# Nanobody swaps against a TfoX/Sxy family protein

The target is a TfoX/Sxy family protein from Cyanobacteriota, possibly a single domain of it.

Target sequence: MDPEKVRFRDEMVRCLNQVAPVTARGMFGGYGLYCEGVMFALIAYNTLYFKVDDGNRQDYIDAGMGPFVYEGKGKPIQMSYYQLPETVLNEVPLLAEWVEKSHAAGRRAKQGKKGKRQKAKGRKQIQD

Starting nanobody, numbered sequentially along the chain: EVQLVESGGGLVQPGGSLRLSCAASGVTGRIRFAGWFRQAPGKGREFVATHLFFFSDSRTNYADSVKGRFTISRDNAGNSVYLQMNSLRAEDTAVYYCLFVFRSPNSGSRNSYYWGQGTQVTVSS

All structures and outcomes here are computed predictions, not measurements.

## Round 1: L99E/S109D/R110Y

In the binder's CDR3, L99 packs against target P93, S109 has no lasting contact, and R110 sits near the like charge of target K101. In a word, the prediction for L99E/S109D/R110Y is worse, and by a wide margin. The variant finds no reliable pose. A carboxylate against proline could be costly, but the swaps cannot be judged separately.

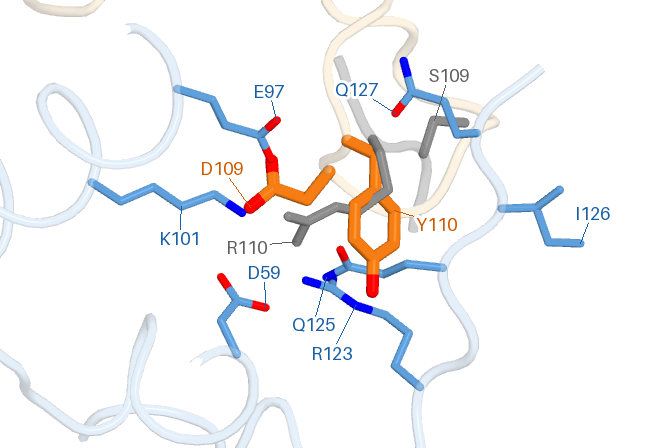
R110Y and S109D laid onto the earlier pose near target D59, E97 and K101, with old side chains gray, new ones orange and target residues blue. Throughout, dashed lines are the polar contacts of just the one model drawn; the text follows the consensus of the predictions, so the two can differ.

## Round 2: L99G/G108E

Binder L99 again starts against target P93, while G108, also in CDR3, has no steady partner. The predicted annotation for L99G/G108E is strongly affinity-reducing. No dependable pose emerges. Both rounds so far remove L99, suggesting that its nonpolar bulk matters, though neither isolates it.

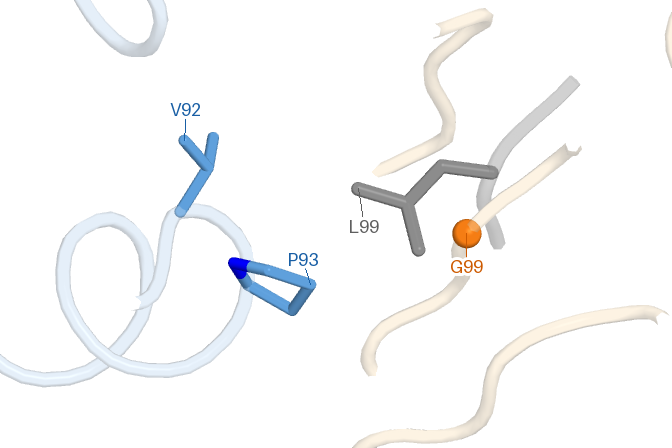
L99G beside target V92 and P93.

## Round 3: V101T

Binder V101, in CDR3, rests on target P93. Carrying V101T, the nanobody is predicted to bind more strongly than the baseline. Threonine keeps valine's branched shape and the P93 contact while adding a hydroxyl. No new contact explains the gain. This becomes the baseline.

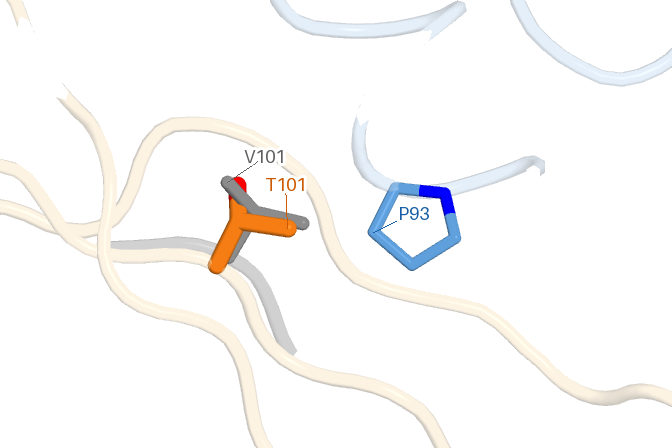
V101T beside target P93.

## Round 4: F33I/F54N/Y113I

These swaps replace binder aromatics: CDR1 F33 on target V19 and A96, CDR2 F54 on E100, and CDR3 Y113 on P93. As far as modelled binding goes, F33I/F54N/Y113I is highly detrimental. The model cannot place the variant with confidence. Losing so much packing surface at once may be responsible.

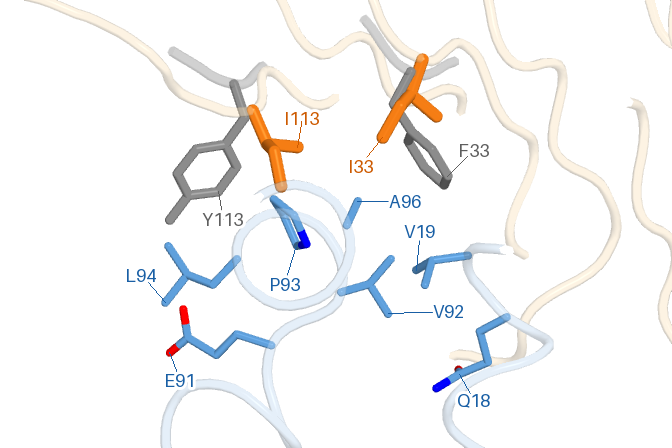
F33I and Y113I laid onto the earlier pose near target V19, V92, P93 and A96.

## Round 5: F54I/N111Y

Binder F54 lies against target E100, and N111, in CDR3, against E97. The calculations indicate that F54I/N111Y strongly disfavors complex formation. The pose is again uncertain. Isoleucine lacks the flat ring of F54, and tyrosine may crowd the space at 111; either could account for the loss.

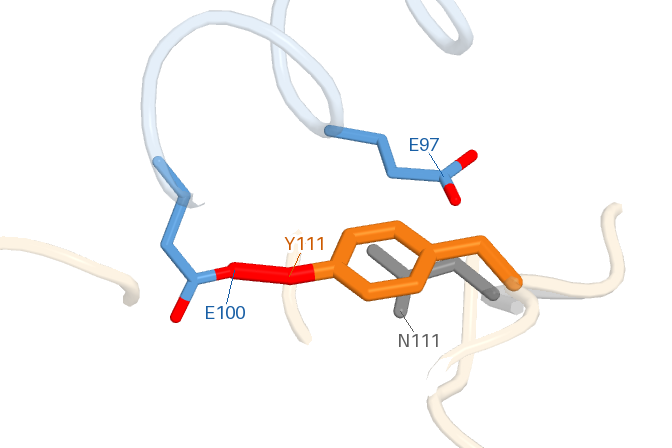
N111Y beside target E97 and E100.

## Round 6: R110Y

In the current baseline, binder R110 forms salt bridges with target D59 and E97, despite the nearby K101. The one-word forecast for R110Y is worse, and greatly so. This swap alone leaves no convincing pose. Tyrosine cannot pair charges with the acidic residues, which suggests that their attraction to arginine outweighs repulsion from K101.

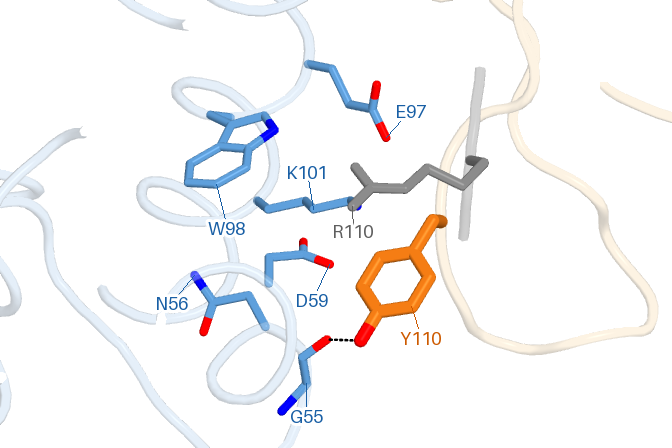
R110Y among target D59, E97, W98 and K101.

## Round 7: R110K/Y113M

Binder R110 bridges target D59 and E97, and Y113 covers P93. The computed annotation for R110K/Y113M is sharply affinity-reducing. K110 keeps D59 but loses E97, and M113 still meets P93. Binder T101 comes off P93, while T50 gains a hydrogen bond to the target's Q18 backbone. Arginine's broad guanidinium may span the acids better than lysine can, although Y113M could also contribute.

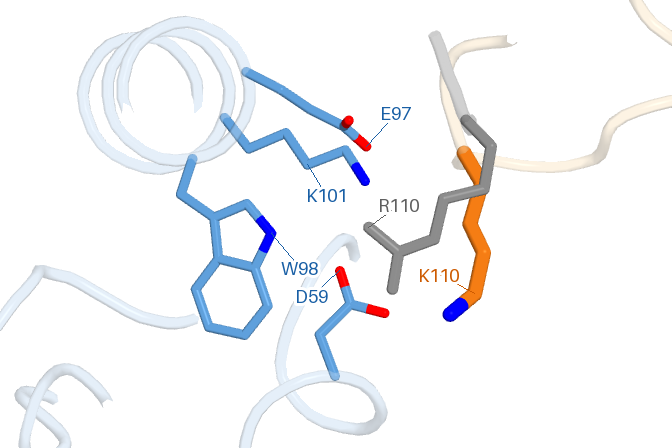
R110K among target D59, E97, W98 and K101.

## Round 8: L52I/N111L

Binder L52, in CDR2, contacts target V19 and A20, and N111 lies along E97. With L52I/N111L, the nanobody is expected to bind much more weakly than the baseline. No trustworthy pose results. Altered branching at 52 or the loss of a polar amide at 111 could be the cause.

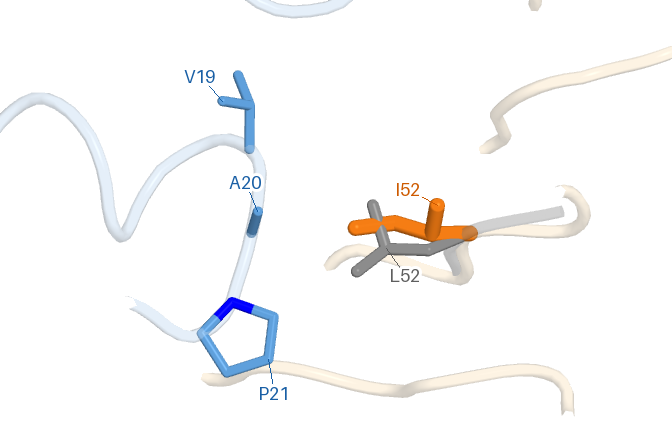
L52I laid onto the earlier pose near target V19, A20 and P21.

## Round 9: L52I/D57E

Both positions are in the binder's CDR2, where L52 touches target V19 and A20 and D57 has no regular contact. For predicted binding, L52I/D57E is beneficial. I52 touches only V19, and E57 finds no partner, so the contacts leave the gain unexplained. Isoleucine is evidently tolerated here, which casts suspicion on N111L, or the combination, in round 8. Both swaps join the baseline.

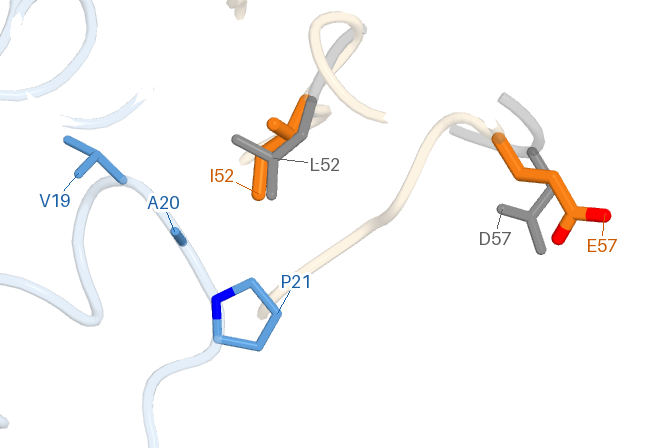
L52I and D57E, with target V19, A20 and P21.

## Round 10: T50S/N111E

Binder T50, in CDR2, only grazes target Q18. N111 packs against target E97 and hydrogen-bonds to it through the backbone. The calculations suggest that T50S/N111E heavily disfavors the complex.

S50 hydrogen-bonds to the Q18 backbone. E111 still touches E97, but loses the hydrogen bond and brings a negative charge near target E100. Binder W115 gains P93, while F54, N61 and T101 lose packing on V99, P21 and P93, respectively. Charge repulsion is a plausible, though unisolated, cause.

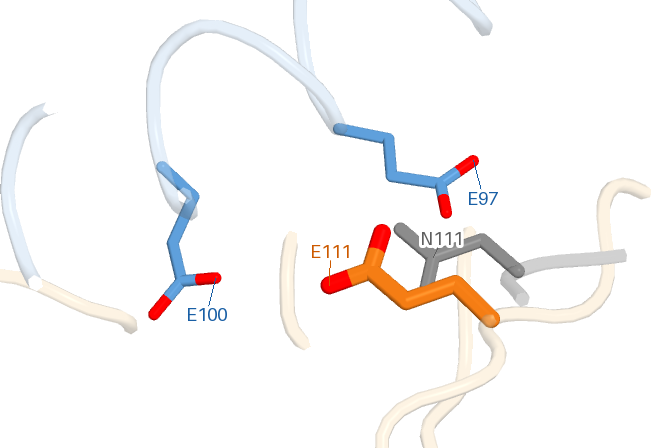
N111E beside target E97 and E100.

## Round 11: F33L/S56E/Y113G

Binder F33 touches target V19, V92 and A96, Y113 sits on P93, and S56, in CDR2, has no stable contact. Summed up in a word, F33L/S56E/Y113G is predicted to be better.

L33 keeps only V19, G113 hardly reaches P93, and E56 has no partner. Meanwhile, binder T50 gains a hydrogen bond to the Q18 backbone, and R110 packs against E97. Smaller side chains may let the nanobody settle differently, but no single swap earns the credit. The rings at 33 and 113 appear dispensable, leaving F54N a suspect in round 4. All three swaps carry forward.

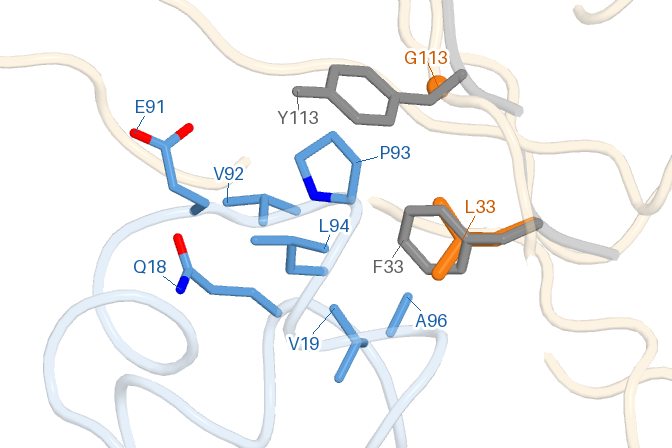
F33L and Y113G near target V19, V92, P93 and A96.

## Round 12: N111L

Binder N111 still has its packing and backbone hydrogen bond with target E97. The predicted label for N111L is affinity-reducing. Leucine keeps these contacts and adds target A96, but binder S109 loses its backbone hydrogen bond to K101, and R110 its salt bridge to D59. A small neutral amide may hold this loop in place best, consistent with the tyrosine and glutamate variants too.

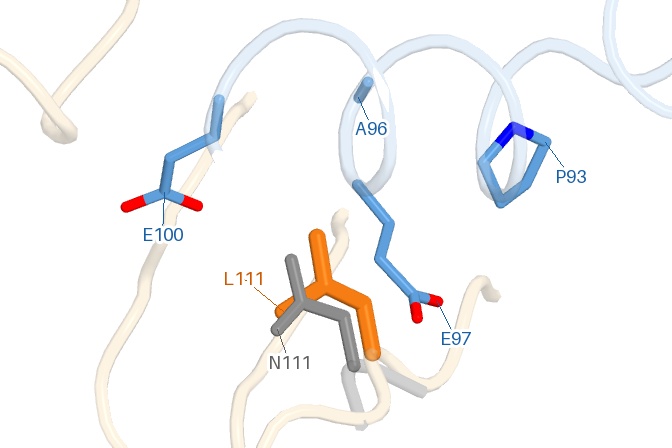
N111L among target P93, A96, E97 and E100.

## Round 13: F53A

Binder F53, in CDR2, makes no sustained contact with the target. Carrying F53A, the nanobody is predicted to be a far weaker binder than the baseline. A53 also has no partner, but the pose shifts. Binder F54 leaves target E100 for A20, P21 and C35, and F55 loses C35 and E36. F53 probably supports the loop that positions its aromatic neighbors.

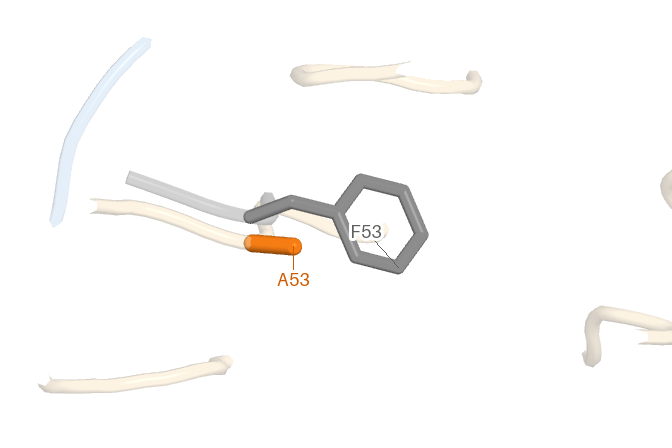
F53A, with the old binder laid onto the new pose and no target residue close enough to draw.

## Round 14: I52N/T101V

Binder I52 leans on target V19 and T101 on P93, the latter swap restoring the starting valine. As far as computed binding goes, I52N/T101V is beneficial.

N52 hydrogen-bonds to the V19 backbone, and V101 retains P93. Binder R59 gains packing on P21, N61 on N17, and N111 a hydrogen bond to the P93 backbone. Asparagine can satisfy an exposed backbone group that leucine and isoleucine cannot, which may explain the gain, though it is not tested alone. Both swaps enter the baseline.

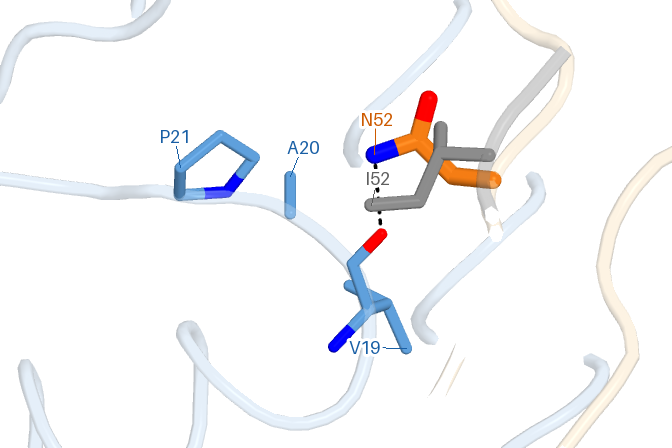
I52N beside target V19, A20 and P21.

## Round 15: R32K/R110A

Binder R32, in CDR1, forms a salt bridge with target E100, and R110 with D59 and E97. The calculations indicate that R32K/R110A strongly disfavors binding. K32 keeps E100, but A110 merely brushes E97. The hydrogen bonds from binder N52 to V19, S109 to K101 and N111 to P93 disappear. Losing R110 is the likelier cause, given round 6.

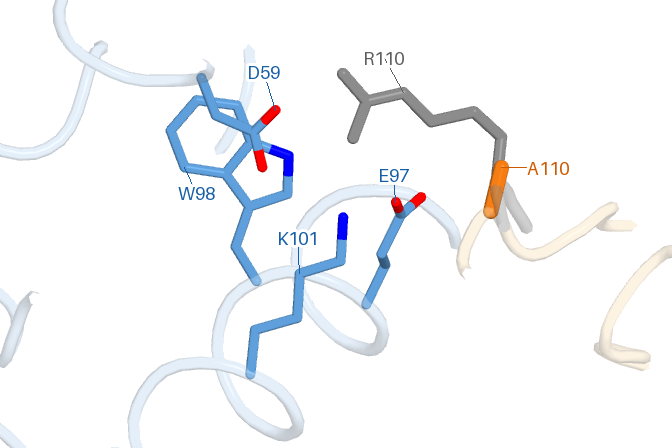
R110A among target D59, E97, W98 and K101.

## What this target wants

The best design comes from round 14 and carries F33L/L52N/S56E/D57E/Y113G relative to the start. Its modelled interface is confident, and it is predicted to bind far better than the starting nanobody.

Final sequence: EVQLVESGGGLVQPGGSLRLSCAASGVTGRIRLAGWFRQAPGKGREFVATHNFFFEESRTNYADSVKGRFTISRDNAGNSVYLQMNSLRAEDTAVYYCLFVFRSPNSGSRNSGYWGQGTQVTVSS

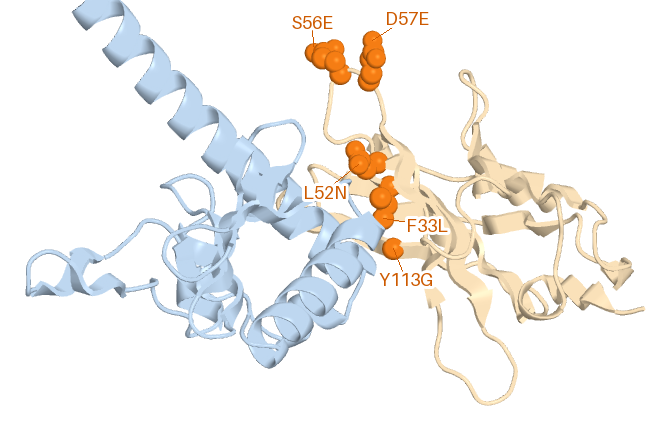
The whole final complex, with the target pale blue, the binder pale orange and side chains that differ from the start as orange spheres.

The predictions favor positive binder side chains facing the target's acids. R110, spanning D59 and E97, has the clearest support. R32 and R103 pair with E100, and R59 with E36, though none is tested alone.

Nonpolar packing comes from binder L33 on target V19, F37 and L99 on V92, V101 on P93, and F47 on N17 and Q18. Threonine also suits position 101. In CDR2, F54 covers A20, A96 and E100, and F55 covers C35, E36 and H103, apparently supported by F53.

Small polar residues suit the target's exposed backbone: binder T50 bonds to Q18, N52 to V19, N61 to N17, and N111 to P93.

The predictions argue against replacing R110, trimming F53, or making position 111 bulky, nonpolar or acidic. Replacing L99 or F54 also looks risky, although those changes only come in combinations. Large rings at 33 and 113 appear unnecessary.